# Fitting a minibinder to maltose O-acetyltransferase

How can one small protein cover both an oily surface and a charged one? This site on a Bacteroidota maltose O-acetyltransferase presents a largely hydrophobic helix leading into a stretch rich in positive charge. The candidate binder has 63 residues and three helices.

Target sequence: MYFIYWVLLKATLSAGLHVINAAYRLRNCTKGRMVTVKGRLKIAAKGNIIIGNGCRIWSHIGTTQISAGPRATIEVGENTFINTGTIITSRKHIQIGKNCQIANQVIMMDDDFHDVTVRESKSGKDNIIIGDNVWIATRAVILKGVTIGEGAVVAAGSVVTKDVPAYTLVGGVPAKFIKTISQNNTIEN

Starting binder: MEEKFEKLMELLKDPDASLEEIEKALDEFMEEFAKDPDTDEEDIKFMYYSVANYVDPSFFGRQ

Here is the predicted structure of the unmutated complex.
């Protein structure tokens, strides 16, 4: 009885400190309820950064950086986790769905930084769109124009250059199809 | 501003820190936080609420 109560109290106090840290670190962002930040998160919000309810962002081991250029929007769906050392840089639009697991040292960049003149891209292919319940493993790189479907998994160290279908495991450099993922009730683990 | 935030956080973690010490550190931090061009009114309210909720609603329930 007393041990379990003490454990619950300690967990609550820790979450409270991370909410306070989020209040400071995400001050130029739109954020939902119970957003937590652990460590020194780097934010550059010349555009819009929108963090959904219950998101957790870690930056205590390696610095996580989230940067939106003047015309950019970065959206992170509710209950998504972003691990340490991850870099999300947008000059147009990066959208991450709900309940995603973004591991450490992931890189998402929707721009090549050197495109000074753009008539128009036929596809609007600069955006990065991540569906719900996606797992992006350690050191994966997501290039501009990529859509990753709901429930997909990107293996560690992969470089994703093309769209990933829903409920699909991809991996490698460049990332290729590995297998279809079951949609059944194994999702909780 | 970072220095004053870190001092506030250290006091919040310290079980022996007095409410007076915490309140002073919060006020000193808020003088800089509220003036930051990136801080809007909702950020200010949320900071006070988050600290009050962590410490005890009665700590800041008086205003």
């Amino acid at each position: 009885m007393y041990f379990i109560y003490w454990v619950l109290l300690k967990a609550t106090l820790s979450a409270g400190l991370h909410v306070i840290n989020a209040a400071y670190r995400l001050r130029n962002c739109t954020k939902g309820r119970m957003v937590t930040v652990k460590g020194r998160l780097k934010i550059a919000a010349k555009g819009n950064i929108i963090i959904g309810n219950g998101c957790r962002i870690w930056s205590h081991i390696g610095t996580t950086q989230i940067s939106a250029g003047p015309r950019a929007t970065i959206e992170v769906g509710e209950n998504t986790f972003i691990n340490t050392g991850t870099i999300i840089t947008s000059r147009k639009h990066i959208q991450i769905g709900k309940n995603c697991q973004i591991a450490n040292q992931v890189i998402m960049m929707d721009d090549d930084f050197h495109d000074v003149t753009v008539r128009e891209s036929k596809s609007g292919k600069d955006n990065i769109i991540i569906g719900d319940n996606v797992w992006i493993a350690t050191r994966a790189v997501i290039l501009k124009g990529v859509t990753i479907g709901e429930g997909a998994v990107v293996a560690a160290g992969s470089v994703v250059t093309k769209d990933v279908p829903a409920y699909t495991l991809v991996g490698g450099v460049p990332a290729k199809f590995i297998k279809t993922i079951s949609q059944n009730n194994t999702i909780e683990n | 501003m970072e220095e004053k935030f870190e001092k506030l956080m250290e006091l919040l973690k310290d079980p022996d820190a007095s409410l007076e010490e915490i309140e002073k550190a919060l006020d000193e931090f808020m003088e800089e936080f509220a003036k930051d061009p990136d801080t809007d009114e909702e950020d200010i309210k949320f900071m006070y609420y988050s600290v009050a909720n962590y410490v005890d609603p009665s700590f800041f329930g008086r205003q």

Every structure and binding effect here is computed, not measured. A script chooses the mutations, and each variant is built from and compared with the baseline, the best design so far. Mutated residues always belong to the binder, and the residues they touch belong to the target.

## Variant 1

Problem: Phenylalanine 29 rests on the target's Tyr24, while tyrosine 54 covers Leu13, Gly16, Leu17 and Ile20. What does changing phenylalanine 29 to leucine and tyrosine 54 to isoleucine do to the complex?

Solution: It greatly weakens predicted binding, leaving no reliable docked structure. Both replacements are hydrophobic, but smaller aliphatic groups may cover less than the rings do.

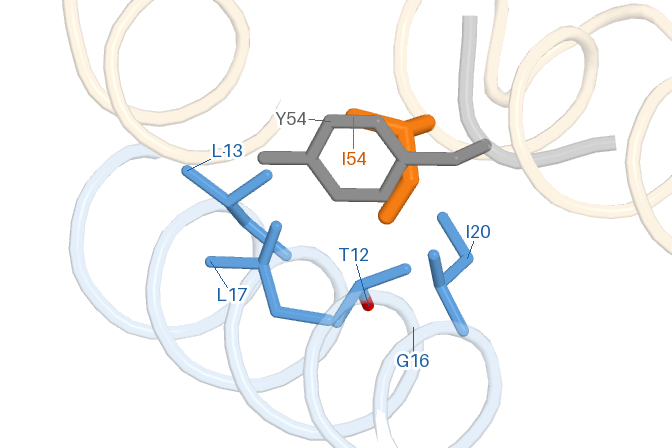
Tyrosine 54 to isoleucine near target Leu13, Gly16, Leu17 and Ile20, with the old side chain gray, the new one orange and the target blue. These views use one predicted model apiece and draw its polar contacts as dashes; a bond that most other predictions lack is treated as absent in the text.

## Variant 2

Problem: Glutamate 6 forms salt bridges with Arg25 and Arg40, and phenylalanine 33 lies against Tyr24 and Arg27. True or false: changing glutamate 6 to tryptophan and phenylalanine 33 to histidine lowers predicted affinity.

Solution: True, and sharply; the binder's placement becomes uncertain. Tryptophan cannot balance arginine's charge, and histidine is more polar than phenylalanine. Either could be responsible.

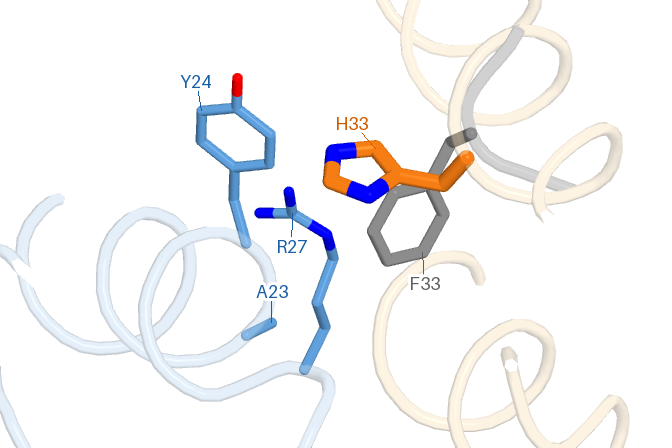
Phenylalanine 33 to histidine, overlaid on the baseline pose near target Ala23, Tyr24 and Arg27.

## Variant 3

Problem: Phenylalanine 5 touches Ile20, Asn21 and Tyr24; methionine 9, Leu17 and Ile20; serine 50, Ile20. Aspartate 43 meets Arg27 and pairs with Lys31. Does changing phenylalanine 5 to leucine, methionine 9 to tryptophan, aspartate 43 to tyrosine and serine 50 to isoleucine make the binder stickier?

Solution: No, it is predicted to be far less sticky, with no convincing fit. Reshaping several neighbors of the target's Ile20 at once may spoil their packing.

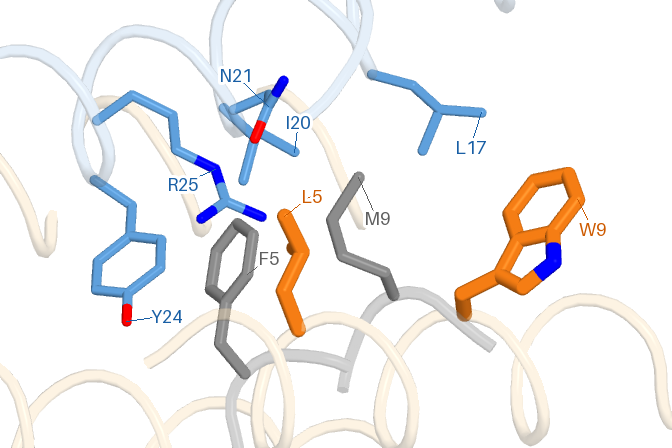
Methionine 9 to tryptophan and phenylalanine 5 to leucine, overlaid on the baseline pose near target Leu17, Ile20, Asn21 and Tyr24.

## Variant 4

Problem: Loop aspartate 36 pairs with Arg27, and serine 50 touches Ile20. Explain whether changing aspartate 36 to asparagine and serine 50 to leucine gains or loses affinity.

Solution: It loses much of its predicted affinity, and no dependable pose emerges. Asparagine keeps aspartate's shape but lacks the charge for a salt bridge, a plausible cost, though the leucine is not tested separately.

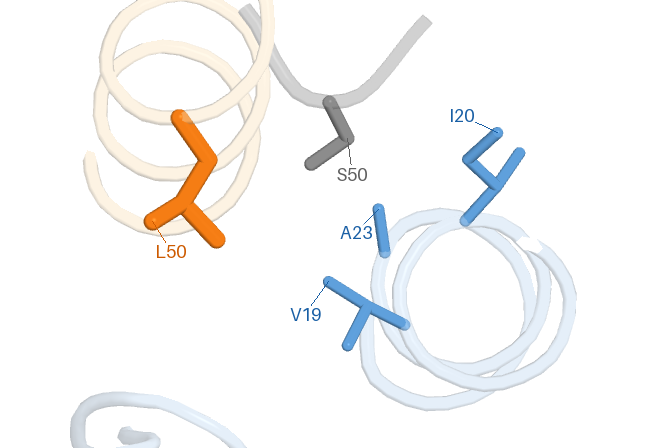
Serine 50 to leucine, overlaid on the baseline pose near target Val19, Ile20 and Ala23.

## Variant 5

Problem: Lysine 13 touches Leu17, threonine 39 grazes Arg27, aspartate 43 meets Arg27 and Lys31, and serine 50 touches Ile20. How does changing lysine 13 to glutamine, threonine 39 to valine, aspartate 43 to lysine and serine 50 to leucine affect the complex?

Solution: It strengthens predicted binding, and all four mutations enter the baseline. Gln13 still touches Leu17, Val39 settles against Arg27, Lys43 hydrogen-bonds to Arg27's backbone, and Leu50 covers both Val19 and Ile20.

The added hydrophobic burial and backbone bond may outweigh the losses: the salt bridge to Lys31, the one from binder Glu2 to Arg40, and binder Phe46's packing on Ala23 and Lys31. Since Leu50 is tolerated here, suspicion in variant 4 shifts toward Asn36.

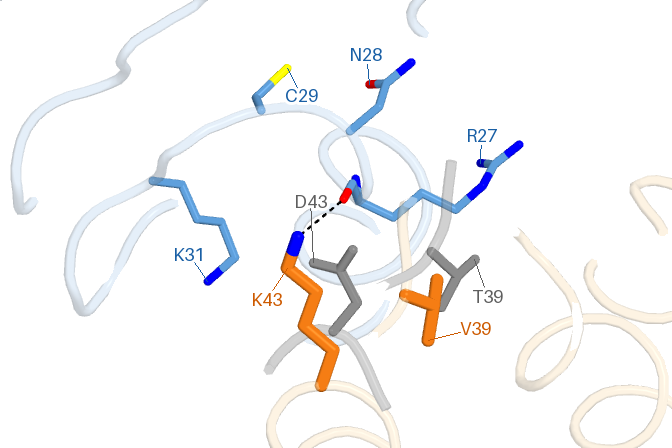
Aspartate 43 to lysine and threonine 39 to valine near target Arg27, Asn28, Cys29 and Lys31.

## Variant 6

Problem: Loop aspartate 38 touches Asn28, while proline 57, in the third helix, has no steady partner. True or false: changing aspartate 38 to asparagine and proline 57 to leucine lowers predicted affinity.

Solution: False; predicted binding improves, and both mutations are carried forward. Asn38 keeps the Asn28 contact, and Leu57 reaches Leu9, Thr12 and Leu13, although binder Glu2 loses a hydrogen bond to Tyr24. Extending the hydrophobic interface is the likeliest explanation, but neither mutation is isolated.

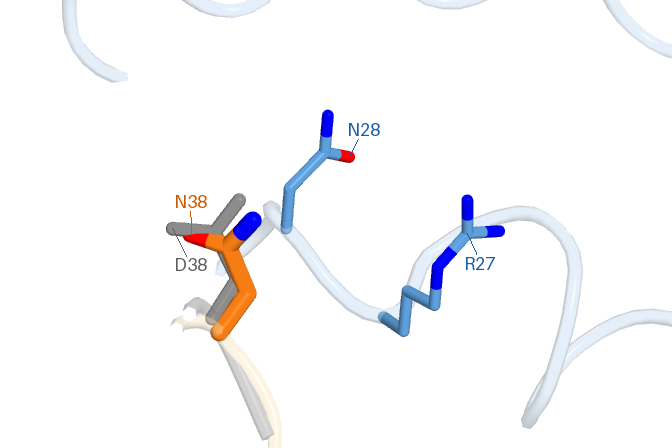
Aspartate 38 to asparagine near target Arg27 and Asn28.

## Variant 7

Problem: Glutamate 2 bonds to Tyr24 and Arg25, phenylalanine 5 spans Ile20, Asn21 and Tyr24, leucine 12 touches Leu17, and leucine 57 covers Leu9, Thr12 and Leu13. Is the binder stickier after changing glutamate 2 to leucine, phenylalanine 5 to leucine, leucine 12 to tryptophan and leucine 57 to glutamate?

Solution: No, far less sticky in the prediction, which finds no secure placement. One likely problem is mismatched chemistry: an oily group faces arginine while a charge faces leucines.

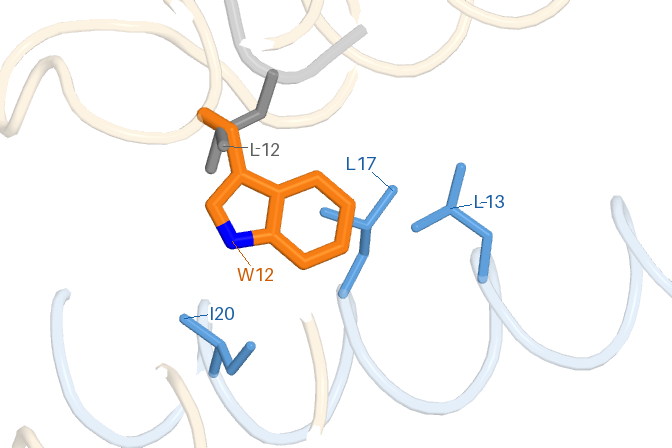
Leucine 12 to tryptophan near target Leu13, Leu17 and Ile20.

## Variant 8

Problem: Glutamates 2 and 6 pair with Arg25, the latter also with Arg40. Phenylalanine 5 spans Ile20, Asn21 and Tyr24, and lysine 43 bonds to Arg27's backbone. Is affinity gained or lost by changing glutamate 2 to phenylalanine, phenylalanine 5 to isoleucine, glutamate 6 to glutamine and lysine 43 to histidine?

Solution: Predicted affinity falls steeply, without a trustworthy pose. Removing both acidic partners of Arg25 probably hurts, as may losing the ring at position 5.

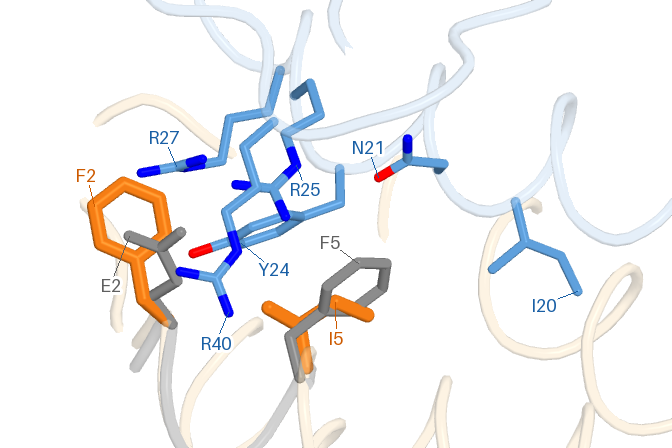
Phenylalanine 5 to isoleucine and glutamate 2 to phenylalanine, overlaid on the baseline pose near target Ile20, Tyr24, Arg25 and Arg40.

## Variant 9

Problem: Lysine 43 bonds to Arg27's backbone, leucine 50 covers Val19 and Ile20, leucine 57 covers Leu9, Thr12 and Leu13, and serine 58 skims Leu13. What does changing lysine 43 to alanine, leucine 50 to serine, leucine 57 to tyrosine and serine 58 to valine do to the complex?

Solution: It greatly weakens predicted binding. Ala43 loses the hydrogen bond and Ser50 loses Val19, while Tyr57 and Val58 keep their predecessors' partners. This points toward the two shortened side chains, whose loss is apparently not offset by renewed packing from binder Met9 and Phe46.

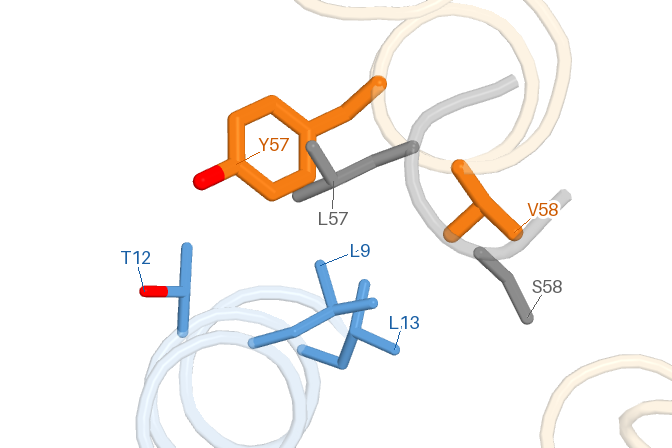
Leucine 57 to tyrosine and serine 58 to valine near target Leu9, Thr12 and Leu13.

## Variant 10

Problem: Phenylalanine 46 only brushes Lys31, whereas tyrosine 54 covers Leu13, Gly16, Leu17 and Ile20. True or false: changing phenylalanine 46 to glutamine and tyrosine 54 to arginine lowers predicted affinity.

Solution: True, by a wide margin, and the docking becomes unreliable. Arginine is the likelier cause, since burying a charge against hydrophobic residues is costly.

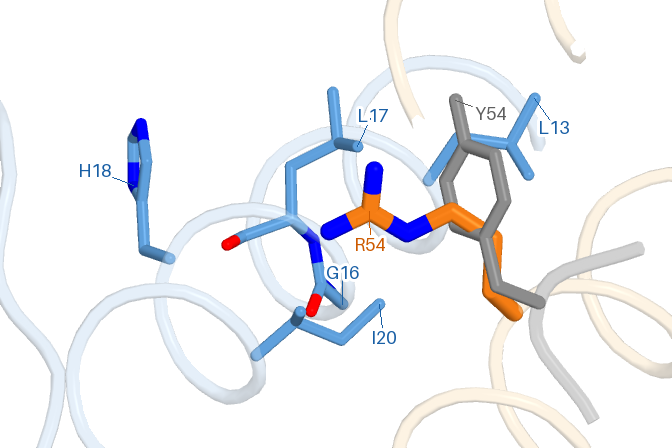
Tyrosine 54 to arginine, overlaid on the baseline pose near target Leu13, Gly16, Leu17 and Ile20.

## Variant 11

Problem: Methionine 47 lies against Ala23 and Tyr24, and glycine 61 grazes Leu9. Does changing methionine 47 to phenylalanine and glycine 61 to alanine make the binder stickier?

Solution: No, it is predicted to be less sticky. Ala61 gains contact with Leu9, but Phe47 trades its partners for Ile20. Despite small gains at the binder's N-terminus, its Phe5 loses Ile20 and Asn21, and its Phe33 loses Tyr24. The rigid ring may displace neighbors that flexible methionine accommodates.

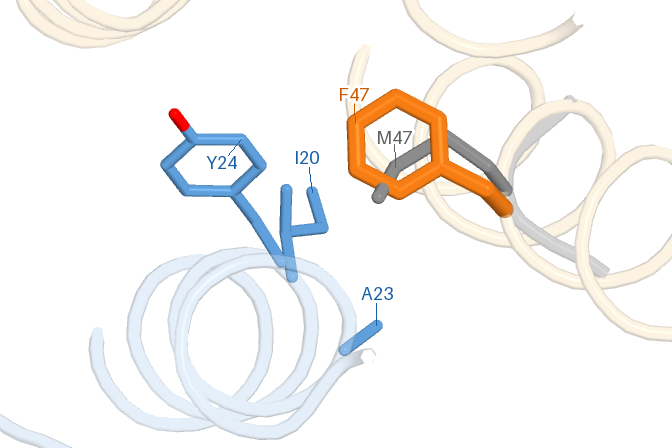
Methionine 47 to phenylalanine near target Ile20, Ala23 and Tyr24.

## Variant 12

Problem: Glutamate 2 bonds to Tyr24 and Arg25, glutamate 6 to Arg25 and Arg40, and aspartate 36 to Arg27; asparagine 38 touches Asn28. Explain whether changing glutamate 2 to aspartate, glutamate 6 to isoleucine, aspartate 36 to threonine and asparagine 38 to serine gains or loses affinity.

Solution: It loses heavily in the prediction, with no credible bound arrangement. Two acids disappear and another shortens, probably leaving the target's arginines poorly paired.

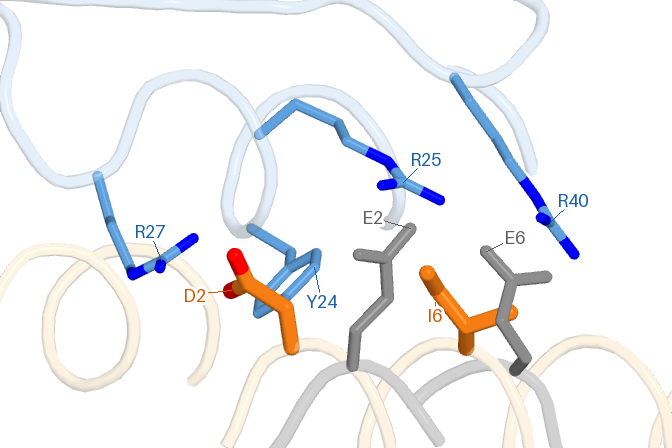
Glutamate 2 to aspartate and glutamate 6 to isoleucine, overlaid on the baseline pose near target Tyr24, Arg25 and Arg40.

## Variant 13

Problem: Glutamate 2 bonds to Tyr24 and Arg25, and tyrosine 54 covers Leu13, Gly16, Leu17 and Ile20. How does changing glutamate 2 to aspartate and tyrosine 54 to glutamine affect the complex?

Solution: It weakens predicted binding. Asp2 exchanges the salt bridge for another hydrogen bond to Tyr24. Gln54 bonds to Leu13's backbone and touches the other three partners, but binder Val51 loses Ile20, and binder Leu57 loses Leu9 and Thr12. Even with new contacts from binder Met9 and Phe60, an amide seems a poor substitute for the ring.

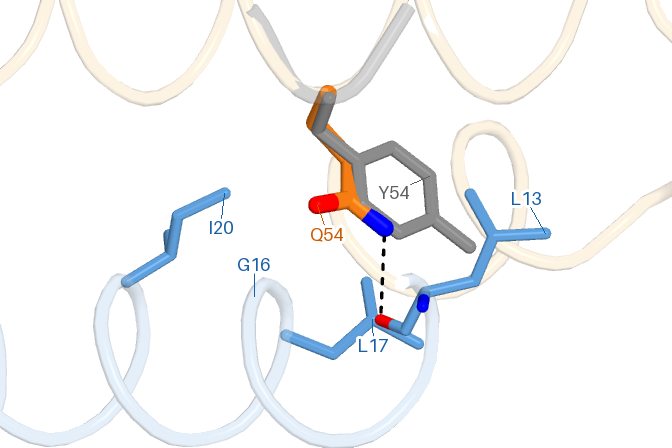
Tyrosine 54 to glutamine near target Leu13, Gly16, Leu17 and Ile20.

## Variant 14

Problem: Phenylalanine 5 spans Ile20, Asn21 and Tyr24; glutamate 6 pairs with Arg25 and Arg40; leucine 50 covers Val19 and Ile20; and leucine 57 covers Leu9, Thr12 and Leu13. True or false: changing phenylalanine 5 to leucine, glutamate 6 to lysine, leucine 50 to phenylalanine and leucine 57 to tryptophan lowers predicted affinity.

Solution: True, markedly, and no well-defined complex forms. Lysine should repel the arginines, and the bulkier rings may crowd the interface.

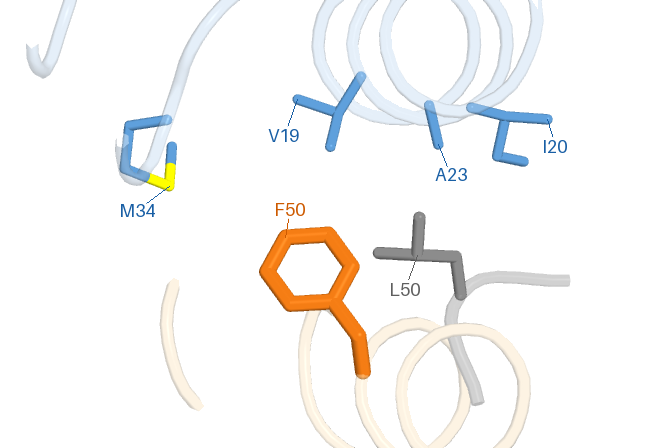
Leucine 50 to phenylalanine, overlaid on the baseline pose near target Val19, Ile20, Ala23 and Met34.

## Variant 15

Problem: Glutamate 2 bonds to Tyr24 and Arg25, glutamate 42 has no steady partner, phenylalanine 46 brushes Lys31, and tyrosine 54 covers Leu13, Gly16, Leu17 and Ile20. Is the binder stickier after changing glutamate 2 to aspartate, glutamate 42 to glutamine, phenylalanine 46 to aspartate and tyrosine 54 to phenylalanine?

Solution: No, it is predicted to be about equally sticky, so the baseline stands. Asp2 again favors Tyr24, Gln42 and Asp46 make no lasting contact, and Phe54 keeps all of tyrosine's partners. The ring thus seems to matter more than its hydroxyl, and Gln54 looks the likelier liability in variant 13.

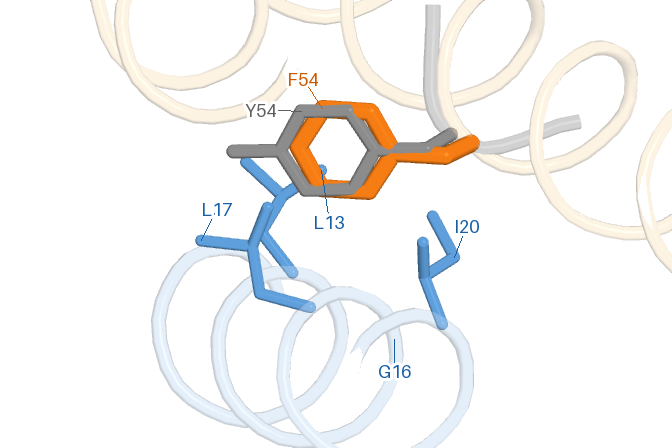
Tyrosine 54 to phenylalanine near target Leu13, Gly16, Leu17 and Ile20.

## What does this target want?

The best design is variant 6, which also carries the mutations of variant 5. It has a confidently modelled interface and is predicted to bind far better than the start.

Final binder: MEEKFEKLMELLQDPDASLEEIEKALDEFMEEFAKDPNVDEEKIKFMYYLVANYVDLSFFGRQ

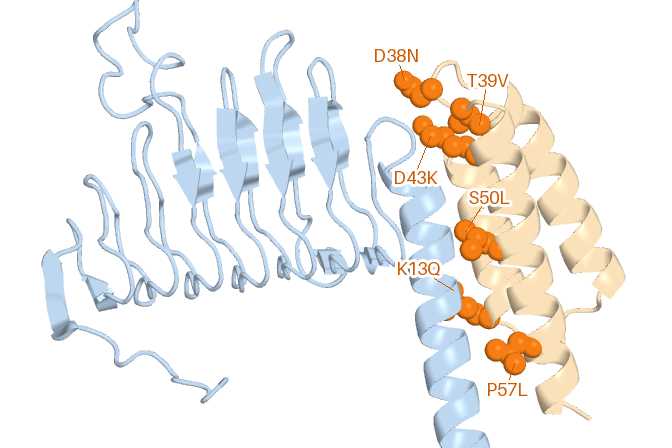
The final complex, with the target pale blue, the binder pale orange and side chains that differ from the start as orange spheres.

Because mutations come in groups, each position's role is an inference. Along the target helix, the predictions favor close hydrophobic cover from the binder: leucines at 50 and 57, flexible methionine at 47, and tyrosine or phenylalanine at 54. They also favor keeping binder Phe5, Phe29 and Phe33 around the target's Tyr24.

At the charged end, they favor binder Glu6 facing Arg25 and Arg40, and binder Asp36 facing Arg27, with binder Val39 and Lys43 alongside. Binder positions 42 and 46 appear permissive, and position 2 accepts either acid. The changes to avoid are removing the acids that pair with arginines, placing polar or charged groups on the hydrophobic patch, and adding rigid bulk where the fit is already close.